# A nanobody against the Clp protease adapter ClpS

Target, bacterial ATP-dependent Clp protease adapter protein ClpS: MDPIRTRTAGFSAATIAPERTDAPEVEDRAGHDRGWNVVVWNDPVNLMSYVVLVFRRIFGYSEEKATRLMLEVHHEGRSIVSTAPREKAEIDCYTLHRYALWATIERA

Starting nanobody: QVQLVESGGGLVQAGGSLRLSCAASGFTVSEYTMGWYRQAPGKQRELVAAILLLGVAYYGDSVKGRFTISRGNAKNTVYLQMNSLSVEDTAVYYCARKVNVFGSFGNPEAWDYWGQGTQVTVSS

Modelled complex:
């Protein structure tokens, strides 16, 4: 098979991405929902020290907290690294993708 | 309008060096994870190197110590310096930009913009 397949064809986020784990139900009463978890998943090519740097950069975490979350990703396969209102969680998830981390959001 | 154009490939004797260039347009290379993949005849594409944000680079085991990825931000270009080349490095080399949505960056499906490729042939 040749490498001519351009990336804009067939490999968008919908190809093998996890199905949405959030339920797009109507927002809860009061408009102050429980928030959305930003979840980082373990990645086989993951550089543990890099993950720590990213958590510190994106979330402003201490080295201790960032390391604990990174170890949770490594040992448990995933970690809830932040919880925020939907718009912020989506922005954080997008930012994590730009830093080459595997991330999703889900209802808290 | 995103485009990636590779250049710098060619024929080189074993032990030699080449520098590949990937000129980008439609986006700023310093804002994205960028990478080089290669595909040898009859083989699957493999990640060769990636330059991550925060000044961190990843290298595949077969090229670690011999290849260096870098950005030339003034020219909006990503480079792959390849030293100590061997016949096993013969392949088409592709520049790619990481999509912001999907999967492990070691998986080719995690990259959504690819160049046309540049051939590197290492003679024994």

The site on ClpS combines two helical patches, Tyr50 to Arg57 and Tyr94 to Tyr99, with loops bearing Asp43, Val45, Leu47 and Ala100 to Trp102. The binder lays hydrophobic CDR2 side chains around target Tyr50 and Tyr99, while CDR1 and CDR3 add packing and hydrogen bonds. All structures and binding changes here are computational predictions, not observations. Residues are numbered sequentially along each chain, without an antibody scheme. Each step swaps binder residues in the best design so far and is judged against it.

Step 1. Val56Leu, Asn100Gln and Phe105Tyr enlarge three contact residues: the valine rests on target Tyr50, the asparagine hydrogen-bonds to Tyr94, and the phenylalanine covers Val45 and Ala100. The set is predicted to impair binding and is dropped. No reliable pose emerges; added bulk is a possible cause.

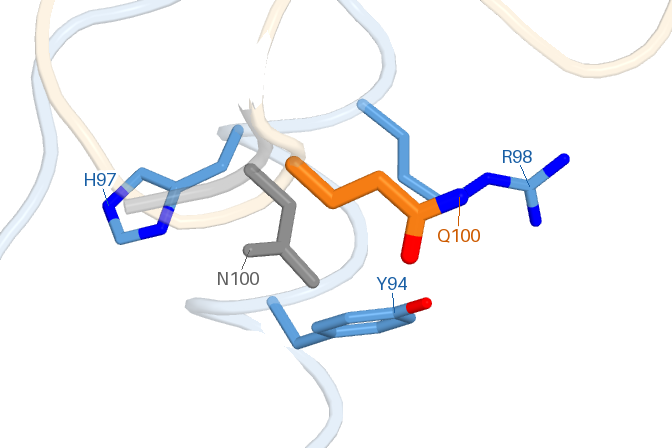
Asn100Gln, overlaid on the earlier pose, with the old side chain gray, the new one orange, and target Tyr94, His97 and Arg98 blue. In every panel, a dashed line is a polar contact in that particular model; some don't hold up in repeat predictions, and the text doesn't count them.

Step 2. Val101Gln replaces a CDR3 valine that only grazes target His97. The modelled interaction gets stronger, and the swap is kept. In a shifted pose, Gln101 reaches target Asp2 and makes a backbone hydrogen bond to His97, while binder Thr33 leaves target Ala100. A polar residue may help this loop settle against the helix.

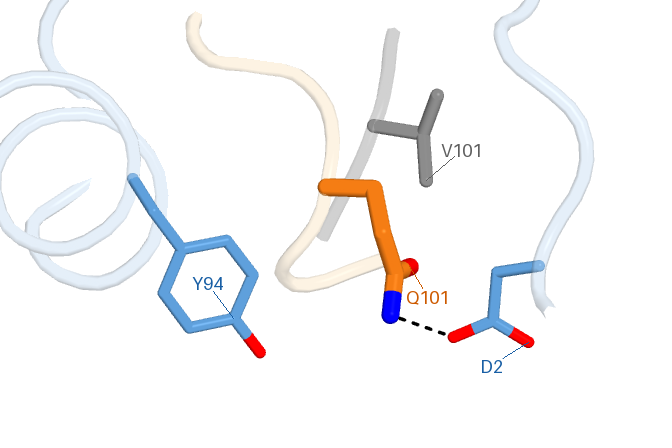
Val101Gln near target Asp2 and Tyr94, with the old binder overlaid on the new pose.

Step 3. Leu53Pro, Gln101Ala and Asp112Gly replace a leucine lying against target Arg98 and Tyr99, the glutamine at target Asp2 and His97, and an aspartate with no lasting partner. The variant is expected to be a much weaker binder and is discarded. It cannot be placed with confidence, perhaps because packing is lost or proline distorts CDR2.

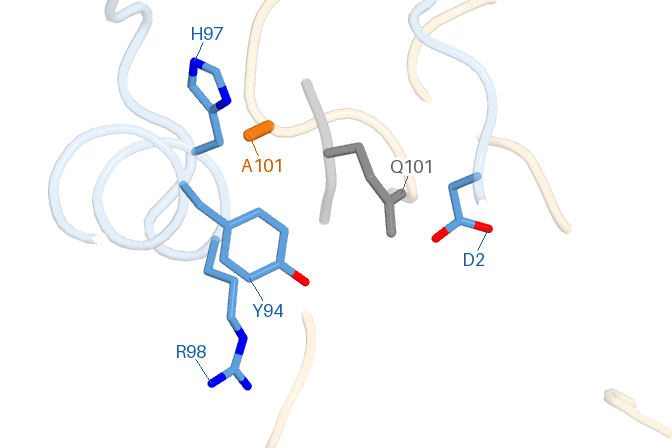
Gln101Ala on the earlier pose, with target Asp2, Tyr94, His97 and Arg98.

Step 4. Lys98Arg, Ser104Tyr and Phe105Tyr alter CDR3. The lysine bonds to the backbone of target His97 and leans on Ala100, the serine bonds to Asp43, and the phenylalanine meets Val45. The combination is predicted to be highly deleterious and is rejected. Its pose is uncertain; larger side chains may disrupt these hydrogen bonds.

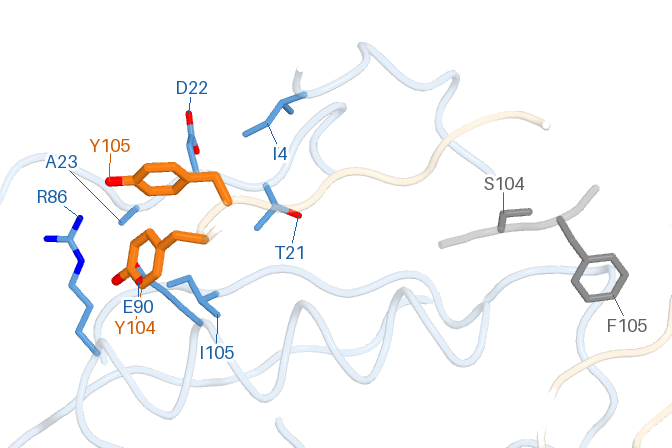
Ser104Tyr and Phe105Tyr on the earlier pose, with target residues including Thr21, Arg86 and Glu90.

Step 5. Leu54Phe changes a residue nestled among target Tyr50, Leu53, Val54 and Tyr99. Alongside it, Lys98Asn shortens the link to target His97 and Ala100, and Val99Glu charges a position without steady contacts. The modelled interaction gets weaker, so none is retained. No dependable pose shows why, though a rigid ring may fit the leucine's niche poorly.

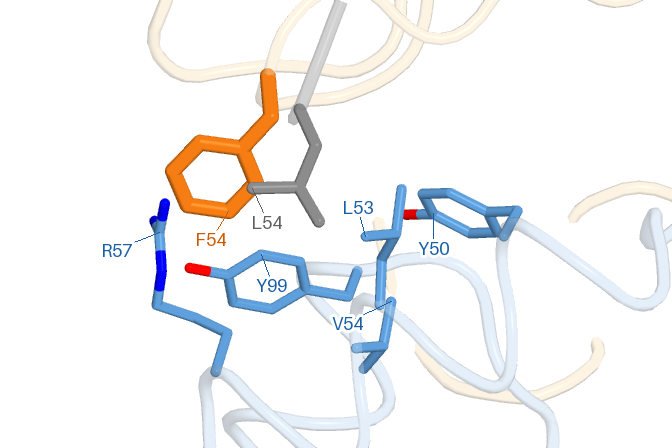
Leu54Phe on the earlier pose, among target Tyr50, Leu53, Val54, Arg57 and Tyr99.

Step 6. Asn107Gln lengthens an amide that brushes target Thr8. The swap is predicted to be neutral, and asparagine stays. The glutamine finds no lasting partner, suggesting a peripheral position.

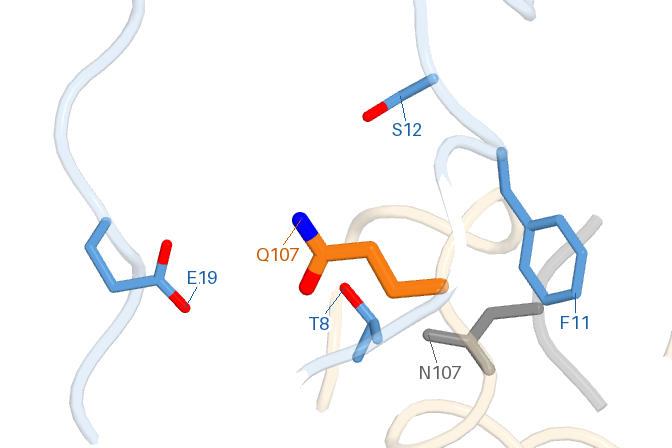
Asn107Gln with target Thr8, Phe11, Ser12 and Glu19.

Step 7. Leu52Met replaces a CDR2 leucine pressed against target Tyr50. This alone is predicted to impair binding severely, and leucine stays. The variant has no credible pose. Since both residues are hydrophobic and similar in size, leucine's branched shape probably matters.

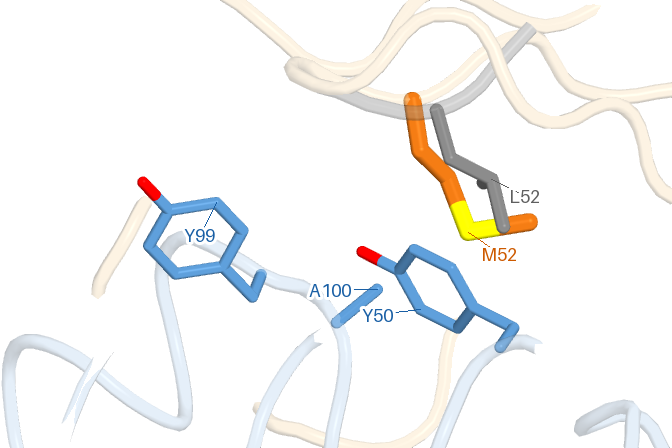
Leu52Met with target Tyr50, Tyr99 and Ala100.

Step 8. Asp112Arg reverses the charge of a CDR3 residue with no stable target contact. It is predicted to be beneficial and is carried forward. Arginine has no steady partner either, but the pose moves and binder Glu31 loses its backbone bond to target Arg98. The contacts do not explain the gain.

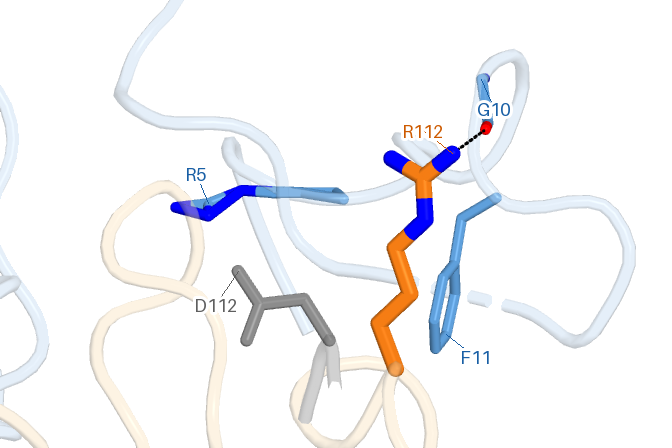
Asp112Arg with target Arg5, Gly10 and Phe11.

Step 9. Asn100Pro, Ser104Gly and Arg112Asp replace the asparagine now resting on target Tyr94 and Arg98, the serine bonded to Asp43, and the partnerless arginine. Together they are predicted to be harmful and are set aside. Proline and glycine touch the target only lightly in an altered pose. Binder Glu31 regains its bond and Tyr58 meets target Leu47, but binder Lys98 loses its bond to target His97. No single swap can be blamed.

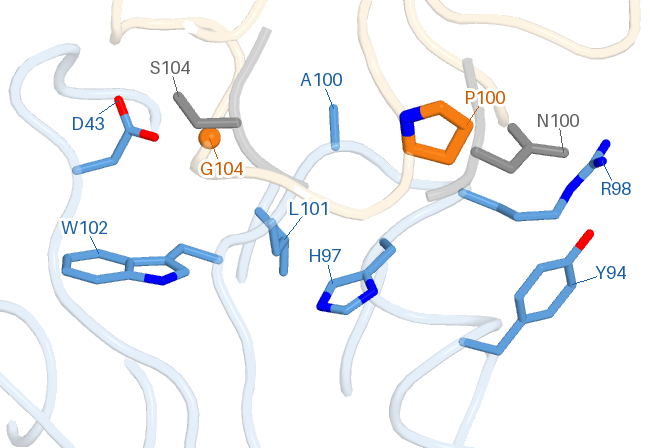
Ser104Gly and Asn100Pro with target Asp43, Tyr94, His97, Arg98 and Trp102.

Step 10. Tyr58Phe, Gly103Glu and Phe105Trp face the target's loops. The tyrosine grazes target Val45, the glycine skims His97 and Ala100 to Trp102, and the phenylalanine sits on Val45 and Ala100. The modelled interaction gets much weaker, and the set is dropped. Tryptophan keeps the packing and adds a hydrogen bond to target Asn46, yet the pose shifts and glutamate finds no stable contact. Possibly the turn at binder position 103 needs glycine's small size.

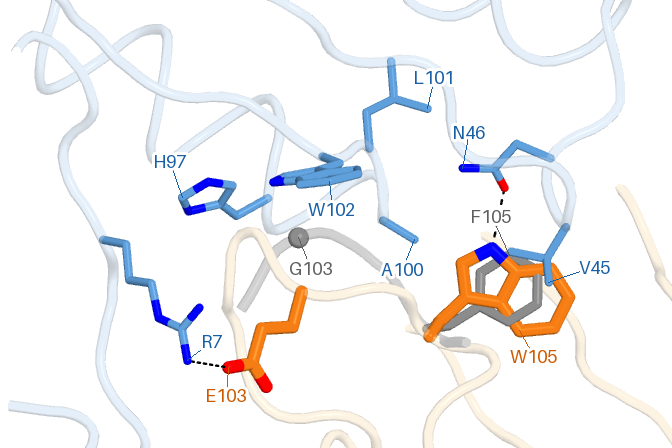
Phe105Trp and Gly103Glu with target Val45, Asn46, Ala100 and Trp102.

Step 11. Thr33Val, Asn100Pro and Gln101Thr come together. The old threonine lightly touches target Arg98 and Ala100, the asparagine lies on Tyr94 and Arg98, and the glutamine by now only brushes His97. The result is expected to be a stronger binder and becomes the best design so far. Proline packs against target Tyr94, His97 and Arg98, while the other two remain marginal contacts. The pose adjusts, restoring binder Glu31's bond to target Arg98 and drawing binder Leu53 off that residue. Proline may stiffen the loop usefully, but it also appears in step 9, so context seems to matter.

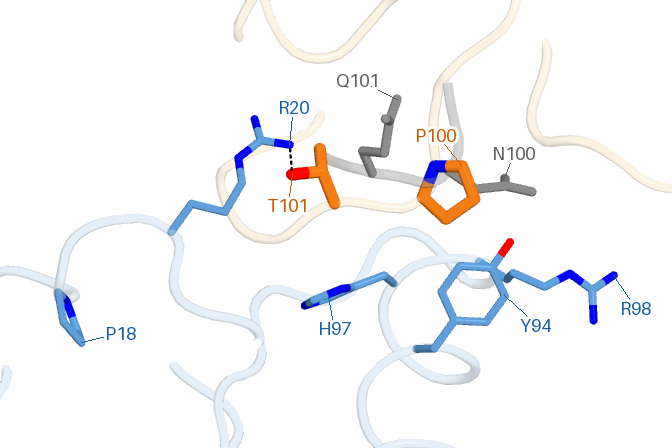
Asn100Pro and Gln101Thr with target Pro18, Arg20, Tyr94, His97 and Arg98.

Step 12. Ser104Gly removes a side chain that bonds to target Asp43 and rests on Trp102. The swap is predicted to be harmless but brings no gain, so serine stays. Glycine makes only glancing contacts, while binder Val33 packs against target Ala100, binder Tyr58 against target Leu47, and binder Phe105 bonds backbone to backbone with target Ala100. These gains may offset the lost bond.

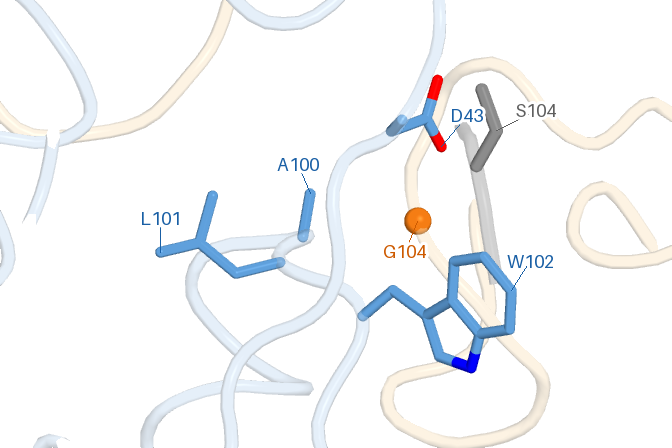
Ser104Gly with target Asp43, Ala100, Leu101 and Trp102, the old binder overlaid on the new pose.

Step 13. Arg112Asp, on its own, restores the original charge at a position still lacking steady contacts. It is predicted to be very harmful, and arginine stays. No trustworthy pose remains. Direct contacts offer no explanation; an effect on loop shape or overall charge is conceivable.

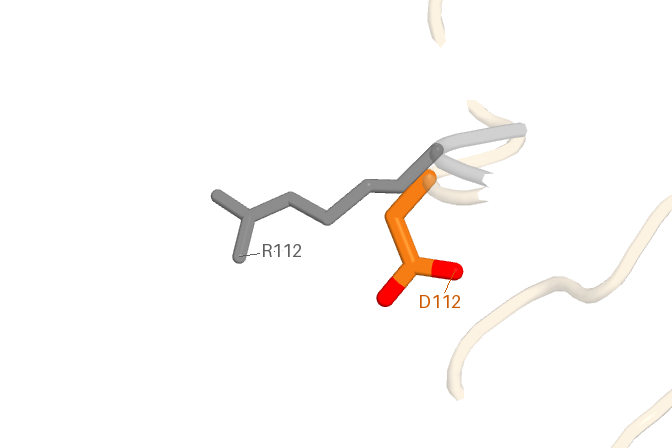
Arg112Asp on the earlier pose, with no target residue near enough to draw.

Step 14. Leu54Asp, Phe102Met and Gly106Arg replace a leucine against target Leu53, Val54, Arg57 and Tyr99, a phenylalanine against Pro18 and Trp102, and a glycine grazing Val45. The trio is predicted to impair binding greatly and is discarded. The binder has no well-defined placement. Burying a carboxylate in a mostly hydrophobic niche is a plausible cost, though the other swaps may contribute.

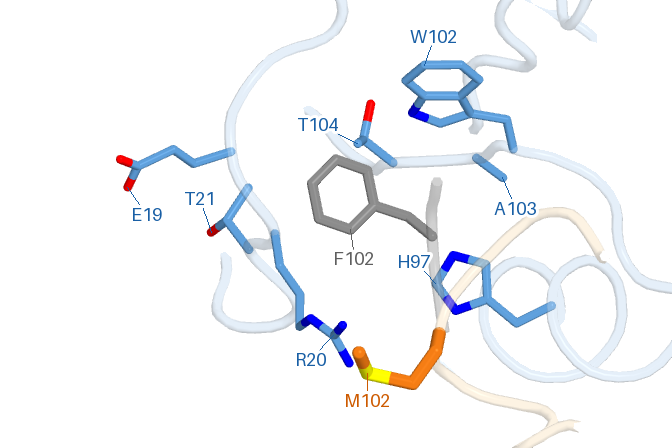
Phe102Met on the earlier pose, with target residues including Arg20, His97 and Trp102.

Step 15. Val99Asn and Arg112Asp alter two residues without lasting target contacts, while Ser104Gly removes the serine at target Asp43 and Trp102. The combination is predicted to improve binding, and all three are kept. Asn99 and Asp112 have no steady partners, and Gly104 only skims the target. Binder Tyr58 gains target Leu47, and binder Pro100 trades its packing for a backbone-to-backbone bond with target Arg98. Given steps 12 and 13, the swaps appear not to act independently; together they may reshape CDR3 so that aspartate is tolerated.

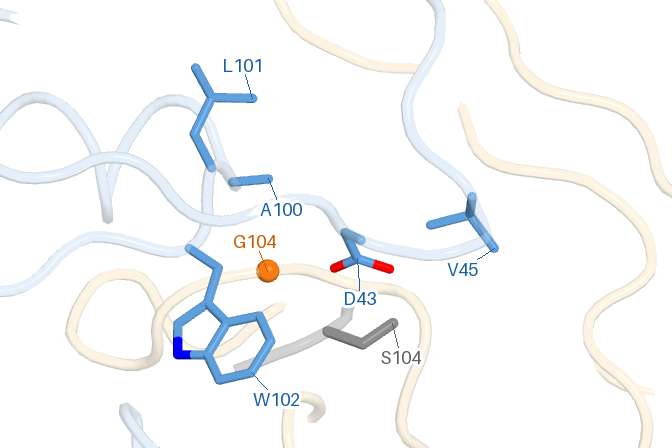
Ser104Gly with target Asp43, Val45, Ala100, Leu101 and Trp102.

Step 16. Glu31Gln, Leu54Thr and Asn107Ile change the glutamate whose backbone bonds to target Arg98, the leucine among target Tyr50, Leu53, Val54, Arg57 and Tyr99, and an unengaged asparagine. A far weaker binder is expected, and the variant is rejected. Its pose is unresolved. Threonine may be too short and polar for the niche, although its effect is not isolated.

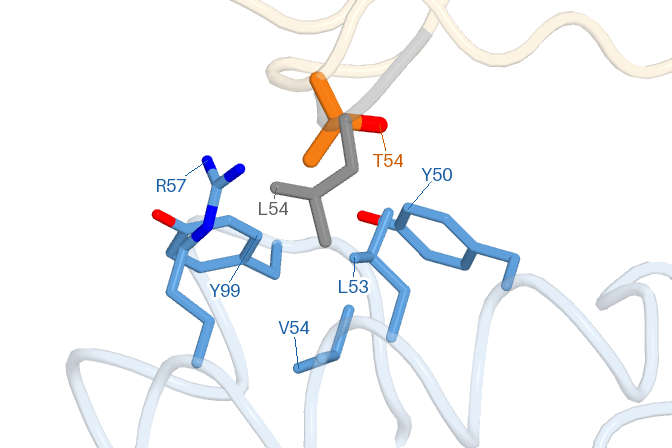
Leu54Thr among target Tyr50, Leu53, Val54, Arg57 and Tyr99.

Step 17. Trp111Tyr shrinks a CDR3 aromatic with no consistent target contact. The modelled interaction is essentially unchanged, and tryptophan stays. Binder Pro100 picks up packing against target Arg98, but tyrosine likewise stays clear of the target, which probably explains the tolerance.

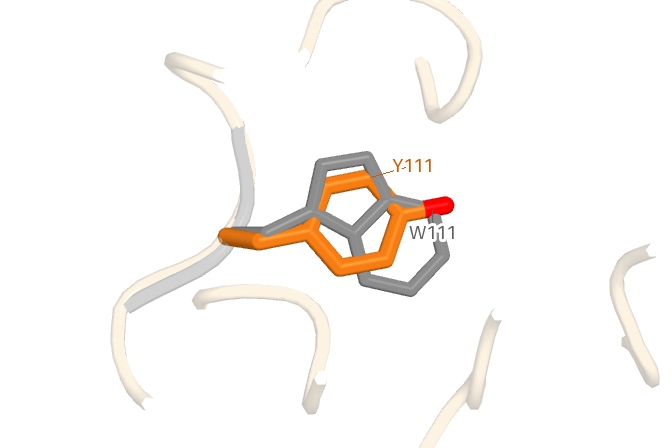
Trp111Tyr, the old binder overlaid on the new pose, with no target residue near enough to draw.

The best design overall comes from step 15: QVQLVESGGGLVQAGGSLRLSCAASGFTVSEYVMGWYRQAPGKQRELVAAILLLGVAYYGDSVKGRFTISRGNAKNTVYLQMNSLSVEDTAVYYCARKNPTFGGFGNPEAWDYWGQGTQVTVSS

It differs from the start by Thr33Val, Val99Asn, Asn100Pro, Val101Thr and Ser104Gly. It is expected to be a much stronger binder, and its interface is modelled with confidence.

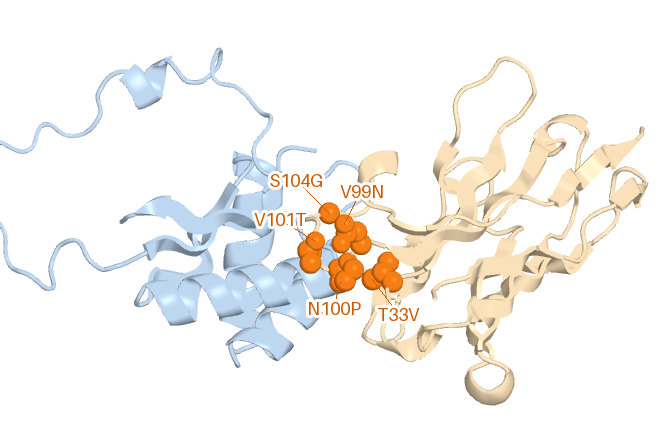
The whole final complex, target pale blue and binder pale orange, with side chains that differ from the start as orange spheres.

Against this face of ClpS, the predictions favor a hydrophobic CDR2. Binder Leu52 and Val56 cover target Tyr50, binder Leu53 meets target Tyr99, and binder Leu54 bridges the two helical patches. Binder aromatics Tyr58 and Phe105 share target Val45 and reach target Leu47 and Ala100, respectively. Target His97 and Arg98 take hydrogen bonds from binder Lys98 and the backbones of Glu31, Pro100 and Thr101. Loop shape therefore seems important, with a polar residue favored at binder position 101 and a small one at 104.

The predictions most directly disfavor methionine at binder position 52. Replacing Leu54 or Lys98, or enlarging residues 103 to 105, also fares poorly, though only ever in combined swaps. The preferred charge at position 112 depends on the rest of CDR3, so swaps in that loop are best judged together, even where they make no steady contact with the target.